# Nanobody designs against a bacterial 6-phospho-beta-glucosidase

Target, 6-phospho-beta-glucosidase (possibly one domain): MQALKIAVIGGGSSYTPELIEGIIVRYEQLPVTELALVDVESGREKVEIIAALTRRMLKHKGLEQVAVSVHFTLDEAIRGASFVLTQLRVGQAGGARRR

Starting nanobody, numbered sequentially: QVQLQESGGGLVQAGGSLRLSCAASGNTFSINLVGWYRQAPGKERELVASIFSVGVTYYADSVKGRFTISRDNAKNTVYLQMNSLKPEDTAVYYCAADTDGIIVVKNYRKGPFDYWGQGTQVTVSS

Backbone model:
Amino acid sequence: MQALKIAVIGGGSSYTPELIEGIIVRYEQLPVTELALVDVESGREKVEIIAALTRRMLKHKGLEQVAVSVHFTLDEAIRGASFVLTQLRVGQAGGARRR
Amino acid sequence: QVQLQESGGGLVQAGGSLRLSCAASGNTFSINLVGWYRQAPGKERELVASIFSVGVTYYADSVKGRFTISRDNAKNTVYLQMNSLKPEDTAVYYCAADTDGIIVVKNYRKGPFDYWGQGTQVTVSS
């Protein structure tokens, strides 16, 4: 089993659950082993709530083996990570184009 | 499209300070990450500092405690405050912007960005 860690920047954002759901839906193609949620210190309460929600979403899908971590520095979050994902607001002018 | 323009470079004595600016224009709404890179003669380009739209920052070990990256959203400008400058900081400094939102970590230090400025020379005399 090869490690696949993804760092999610702005992990306390209201859009993060949708991003996490997208990752979960693609698990067969992208078998993530760790989701590292990263935010600024002032967002600590929100990102910890989102982390708890993420763990519940994973449990519901039978993916409890996927680790969820919370970070406030990029150095910690990016250590061993394969990808860094950032947030784009859906519905903005021009629209986000993710493939 | 995004256009980036650096300014603020120049000649400074060791121990001095400079503030670099990276002004963005065009579809600046799509920018997720701005990074400052530098390249000295005969060396590969290296990541110096970066700032994500949400405010998360990164600094190379060689500049921690001396350089500060910041952003003014009203002006669509990212700054690199460089204090306690050393001769080894001499390089052309580039700003770069990511609009994709997905970064392969292996390429992060090399600058996997779509948009680059023209560069500004920083020369630190001993």
């Amino acid at each position: 089993m090869q490690a696949l860690k993804i760092a999610v920047i702005g992990g306390g954002s209201s859009y993060t659950p949708e991003l996490i759901e997208g990752i979960i839906v693609r698990y067969e193609q992208l078998p993530v082993t760790e989701l590292a949620l990263v935010d600024v210190e002032s967002g600590r309460e929100k990102v910890e709530i989102i982390a708890a929600l993420t763990r519940r979403m994973l449990k519901h899908k039978g993916l409890e083996q996927v680790a969820v971590s919370v970070h406030f520095t990029l150095d910690e979050a990016i250590r061993g990570a394969s990808f860094v994902l950032t947030q784009l607001r859906v519905g903005q002018a021009g629209g986000a184009r993710r493939r | 499209q995004v256009q980036l323009q650096e300014s603020g470079g120049g000649l400074v004595q060791a121990g001095g300070s400079l503030r670099l600016s990276c002004a963005a224009s065009g579809n600046t709404f799509s920018i997720n990450l701005v990074g400052w890179y530098r390249q000295a003669p005969g060396k590969e380009r290296e990541l110096v500092a970066s700032i994500f739209s949400v405010g998360v920052t990164y600094y190379a070990d060689s500049v921690k405690g001396r350089f500060t990256i910041s952003r003014d959203n009203a002006k669509n400008t990212v700054y690199l405050q460089m204090n306690s400058l050393k001769p080894e900081d001499t390089a052309v400094y580039y700003c770069a912007a990511d609009t994709d939102g997905i970064i392969v970590v292996k390429n992060y230090r090399k600058g996997p960005f779509d948009y680059w400025g023209q560069g500004t020379q920083v020369t630190v005399s001993s």

All structures and binding outcomes here are computational estimates, and none has been measured.

## CDR3 along the target strand

The first design makes the replacements V104R and R109Y in the nanobody's CDR3 and is predicted to bind more tightly than the start. Arg104 lies against the target's Phe83, as valine did. Arg109 had no lasting contact, whereas Tyr109 reaches the target's Ile78, a nonpolar partner suited to an aromatic ring. Either replacement could be responsible, and both enter the running best.

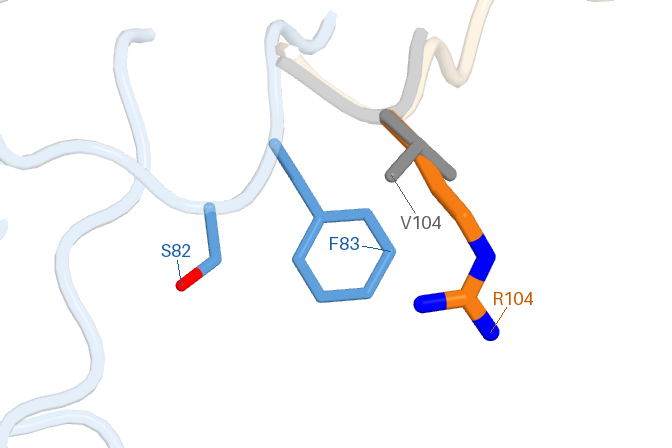
V104R beside target Ser82 and Phe83, with the old side chain in gray, the new one in orange and target residues in blue. Dashes in these pictures mark polar contacts in a single prediction; some don't hold up in repeat predictions, and the text doesn't count them.

D100T with I103D is strongly disfavored by the calculation. The binder's Asp100 made no consistent contact, but Ile103 formed a backbone hydrogen bond with the target's Val84, and the variant has no reliable docked arrangement. A charge beside this largely nonpolar strand may be costly, though the two replacements are not separated.

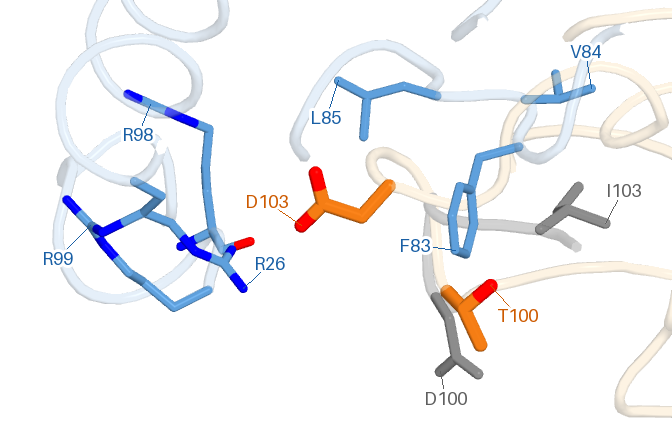
I103D and D100T laid onto the earlier design's pose, near target Phe83, Val84 and Leu85.

With Y108D, the nanobody is predicted to bind far more weakly. Tyr108 rested on Leu74 and Ile78 of a target helix, and with aspartate the binder cannot be placed with confidence. A short, charged side chain is probably a poor cover for these hydrophobic residues.

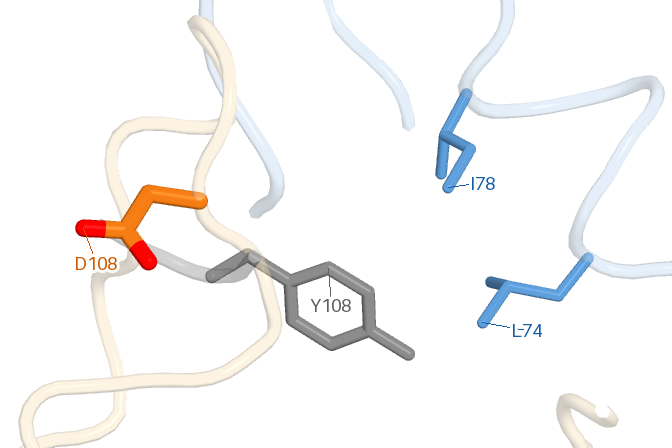
Y108D with target Leu74 and Ile78.

The calculation also heavily disfavors Y59W with Y108R, and the binding mode becomes uncertain. Tyr59 in CDR2 had no regular partner on the target, so suspicion falls on trading the ring over Leu74 and Ile78 for another charge. Trp59 may contribute too.

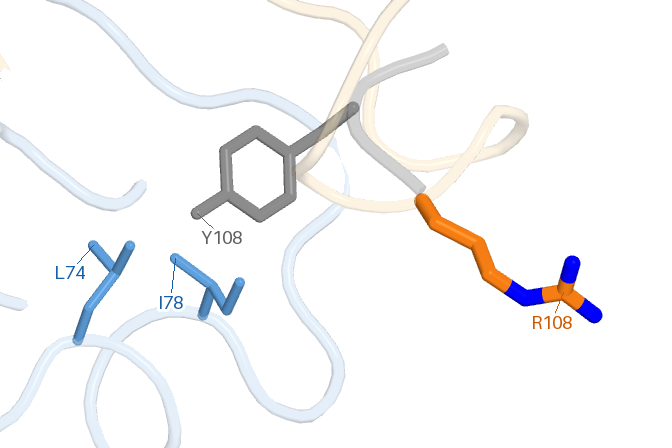
Y108R with target Leu74 and Ile78.

A design combining S30W and I103V is predicted to bind much more weakly. Ser30 in CDR1 was not in stable contact, while Ile103 held the backbone link to target Val84. No dependable complex emerges to show which replacement does the harm.

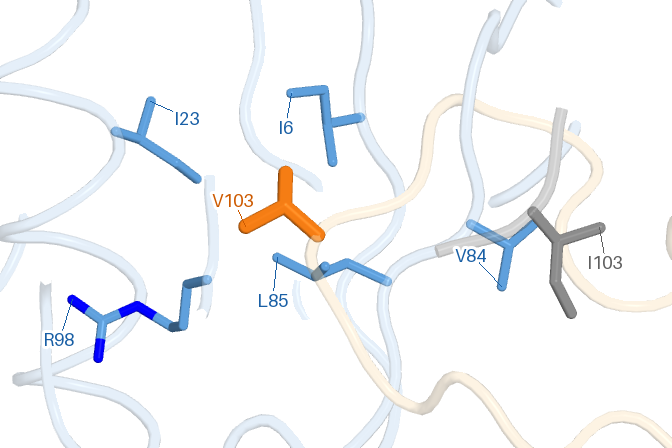
I103V laid onto the earlier design's pose, near target Ile6, Ile23, Val84 and Leu85.

## CDR2 and the middle of CDR3

V54L and V56N, both in CDR2, are together strongly disfavored by the calculation. Val54 sat against the target's Gly10, and Val56 against Ile9, Val38 and Asp39; the variant has no trustworthy placement. Leucine may crowd the close approach to glycine, or polar asparagine may suit the mostly nonpolar patch poorly.

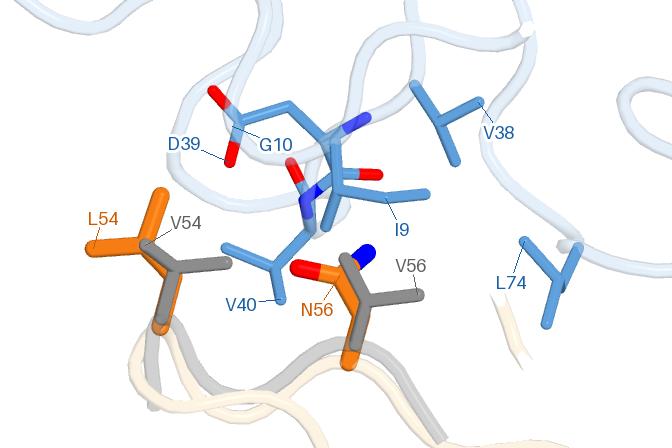
V54L and V56N laid onto the earlier design's pose, with target Ile9, Gly10, Val38 and Asp39.

I102A is predicted to bind more tightly and joins the running best. Ile102 leaned on the target's Leu85, while alanine only grazes Val84, Leu85 and Gln87. These lighter contacts do not explain the gain, but they suggest that bulk is optional here.

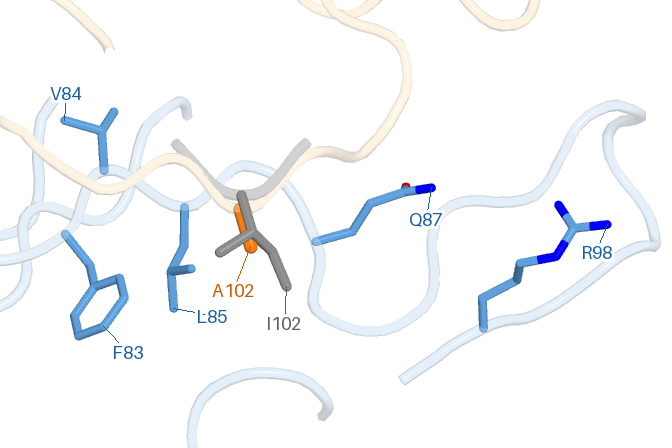
I102A with target Val84, Leu85 and Gln87.

For I103V alone, predicted binding is far weaker. Ile103 was paired with the backbone of target Val84, and valine leaves the docking unresolved. Valine has the same backbone groups and just one carbon fewer, so that bond does not explain the loss; the side chain's exact shape may matter. This replacement could also account for the earlier result with S30W.

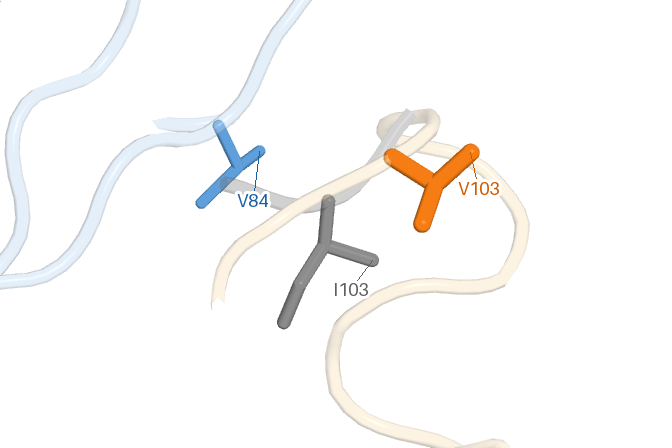
I103V with target Val84.

G101S leaves predicted binding about the same and is not kept. The backbone of Gly101 bonded to the target's Thr86 and Gln87, whereas serine retains only the backbone pairing with Thr86. The binder's Asn32 and Asp100 gain hydrogen bonds to Thr86, which may compensate.

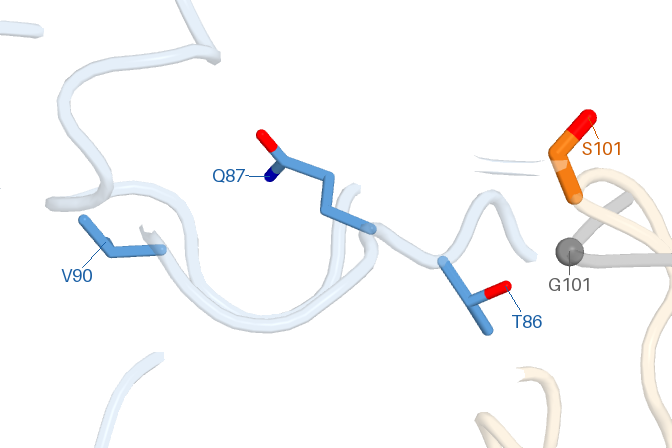
G101S with target Thr86, Gln87 and Val90.

The calculation disfavors F52S with N107D by a wide margin, and the complex is no longer well defined. Phe52 in CDR2 spanned the target's Ile9, Leu74, Val84 and Thr86, while Asn107 had no persistent contact. Small, polar serine probably cannot fill the ring's space, although the added charge at 107 is not ruled out.

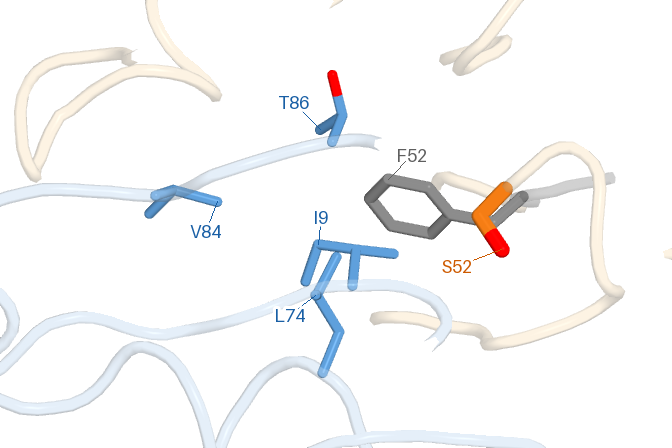
F52S with target Ile9, Leu74, Val84 and Thr86.

G101R plus I103W is predicted to bind much more weakly. Arg101 merely brushes target Thr86 and Leu88, without glycine's hydrogen bonds. Trp103 contacts target Ile6, Leu30, Phe83 and Leu85 but lacks the backbone bond to Val84. The binder shifts, parting its Phe52 from Val84, Tyr58 from Asp75 and Val105 from Ile78. The added bulk seems to buy local packing at the expense of the wider fit.

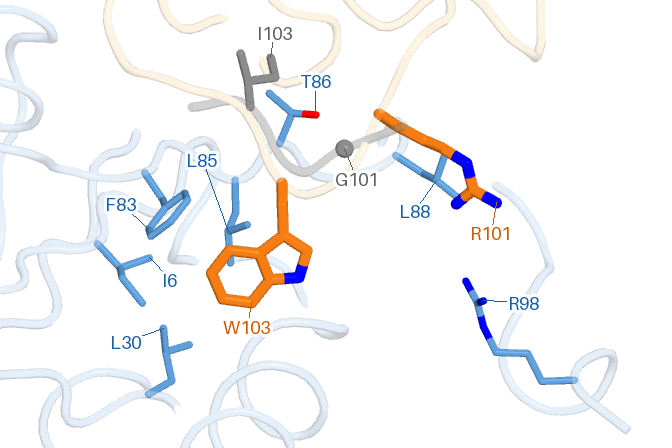
I103W and G101R with target Ile6, Leu30, Phe83, Leu85, Thr86 and Leu88.

Pairing I103S with Y109E is sharply disfavored by the calculation and yields no credible docking. Ile103 had its bond to target Val84, and Tyr109 by now only skimmed Ile78. The result fits a need for isoleucine at 103, but glutamate near the hydrophobic helix face could also hurt.

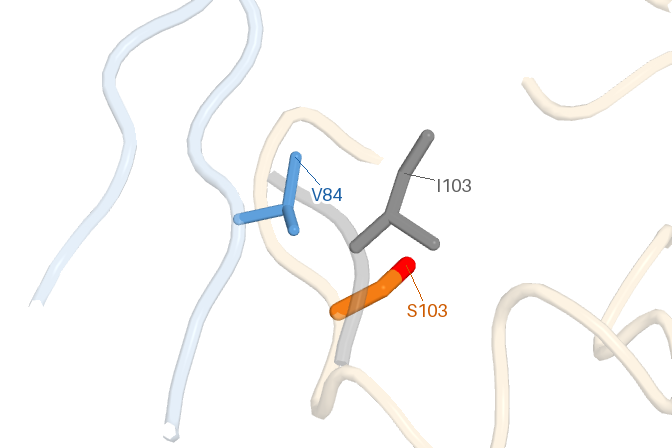
I103S with target Val84.

A102I with Y108F is favored by the calculation, and both pass into the running best. The restored Ile102 exchanges alanine's glancing contacts for packing on target Leu85. Phe108 covers Leu74 and Ile78 as tyrosine did, without the polar hydroxyl. Since alanine was earlier preferred at 102, Phe108 is the likelier source of the gain.

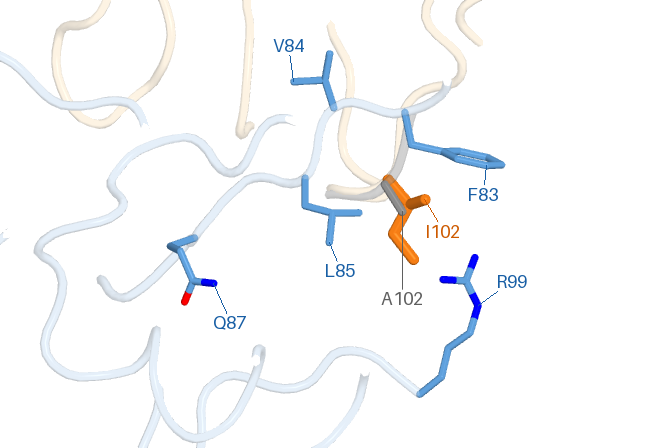
A102I with target Val84, Leu85 and Gln87.

## CDR1 at the rim

F29E with S30D makes no appreciable difference to predicted binding and is set aside. Neither original residue holds a steady contact in the running best. Glu29 now packs against the target's Arg89 with a backbone hydrogen bond, and Asp30 forms a salt bridge to it. The charges are complementary, but the cost of shedding water may cancel their benefit.

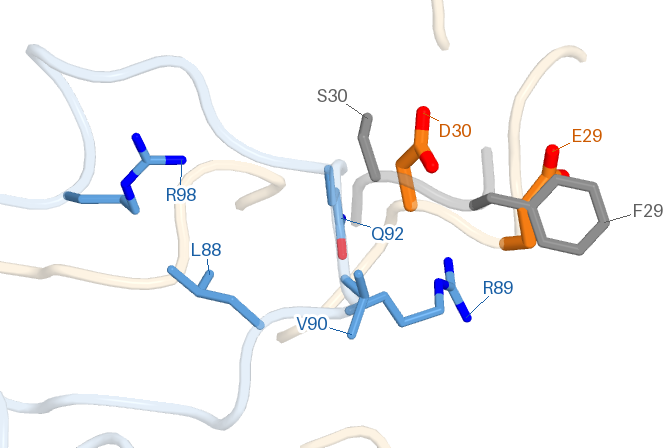
F29E and S30D with target Leu88, Arg89 and Val90.

The I31Y design is predicted to bind more weakly. Neither isoleucine nor tyrosine engages the target consistently, so the contacts offer no explanation. An effect on the shape of CDR1 is possible.

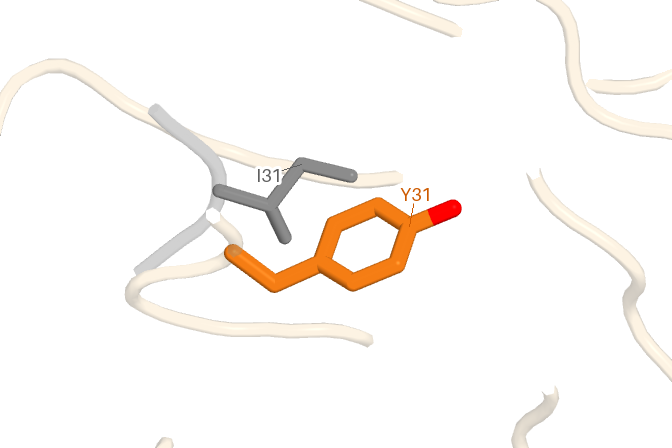
I31Y, with no target residue close enough to be drawn.

## The flanks of the CDR3 contact

The calculation disfavors G101T with F108M. Thr101 preserves glycine's hydrogen bonds to target Thr86, but Met108 leaves Leu74 and Ile78 for Val84. The binder's Val105 also loses Ile78, while its Val56 picks up Leu74 and its Tyr58 picks up Ile78. Flexible methionine may cover the helix less well than a ring, though threonine's share is unknown.

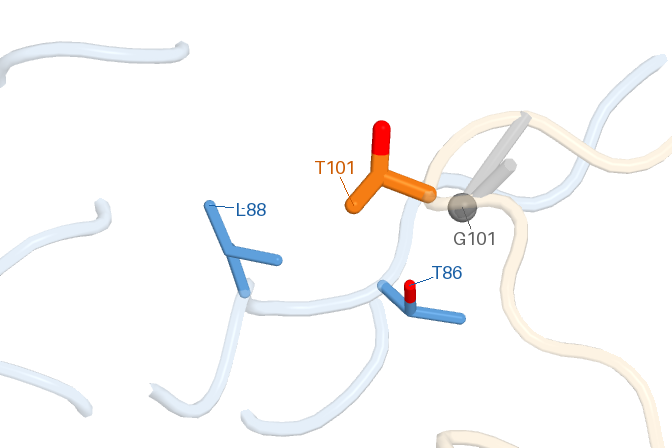
G101T with target Thr86 and Leu88.

P112A is predicted to bind more tightly and is carried into the running best. Neither residue has a lasting target contact, so the cause is not evident at the interface. Removing proline's backbone constraint might let CDR3 settle more comfortably.

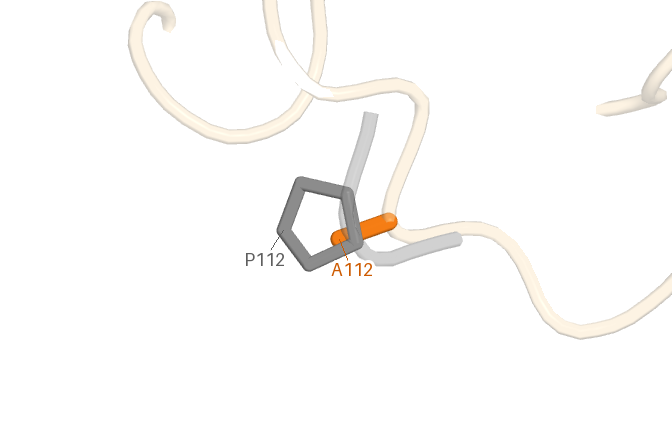
P112A, with no target residue near enough to be shown.

With F108Y, predicted binding is weaker, and phenylalanine stays. Both rings lie on target Leu74 and Ile78, so the hydroxyl is the likely liability at this nonpolar site. This single replacement supports crediting Phe108 in the earlier pair.

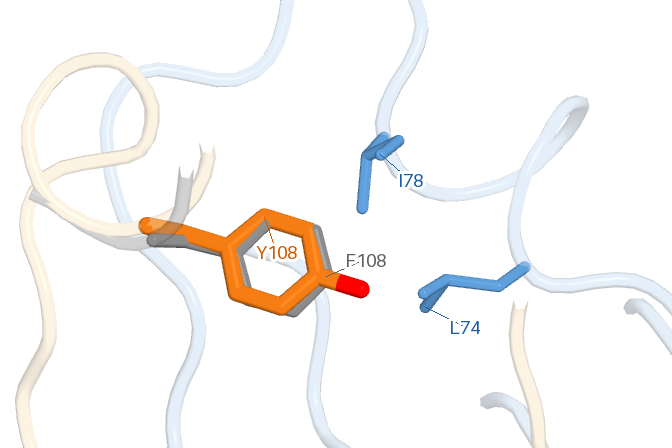
F108Y with target Leu74 and Ile78.

## What the target wants from a binder

The best design overall carries V104R, Y108F, R109Y and P112A. It has a confidently modelled interface and is predicted to bind far more tightly than the start.

Final nanobody: QVQLQESGGGLVQAGGSLRLSCAASGNTFSINLVGWYRQAPGKERELVASIFSVGVTYYADSVKGRFTISRDNAKNTVYLQMNSLKPEDTAVYYCAADTDGIIRVKNFYKGAFDYWGQGTQVTVSS

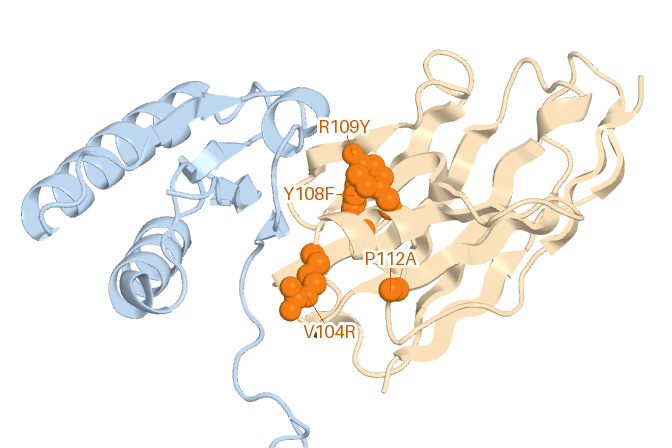
The whole final complex, with the target in pale blue, the binder in pale orange and side chains that differ from the start as orange spheres.

The predictions favor a CDR3 that runs along the target's strand, with binder Gly101, Ile103 and Val105 bonding to the backbone of Thr86, Val84 and Ser82. Position 103 appears to need isoleucine: even valine is strongly disfavored, as is every paired design that alters it. Position 101 tolerates serine, 102 accepts alanine or isoleucine, and 104 accommodates arginine against target Phe83.

Over the target's Leu74 and Ile78, the calculation prefers a nonpolar ring at binder position 108, with phenylalanine ahead of tyrosine and charged residues far behind. In CDR2, it favors keeping aromatic Phe52 and compact, hydrophobic Val54 and Val56, although these were changed only in pairs. The binder's Tyr58 packs on target Leu74 and Asp75, and its framework Lys64 forms a salt bridge with Asp75; neither was varied.

Away from the contacts, alanine is preferred to proline at 112 and isoleucine to tyrosine at 31, while charge pairing with target Arg89 brings no predicted gain. The changes to avoid, on these predictions, are charged or polar residues on the hydrophobic patches and bulk that pushes CDR3 out of its backbone pairing.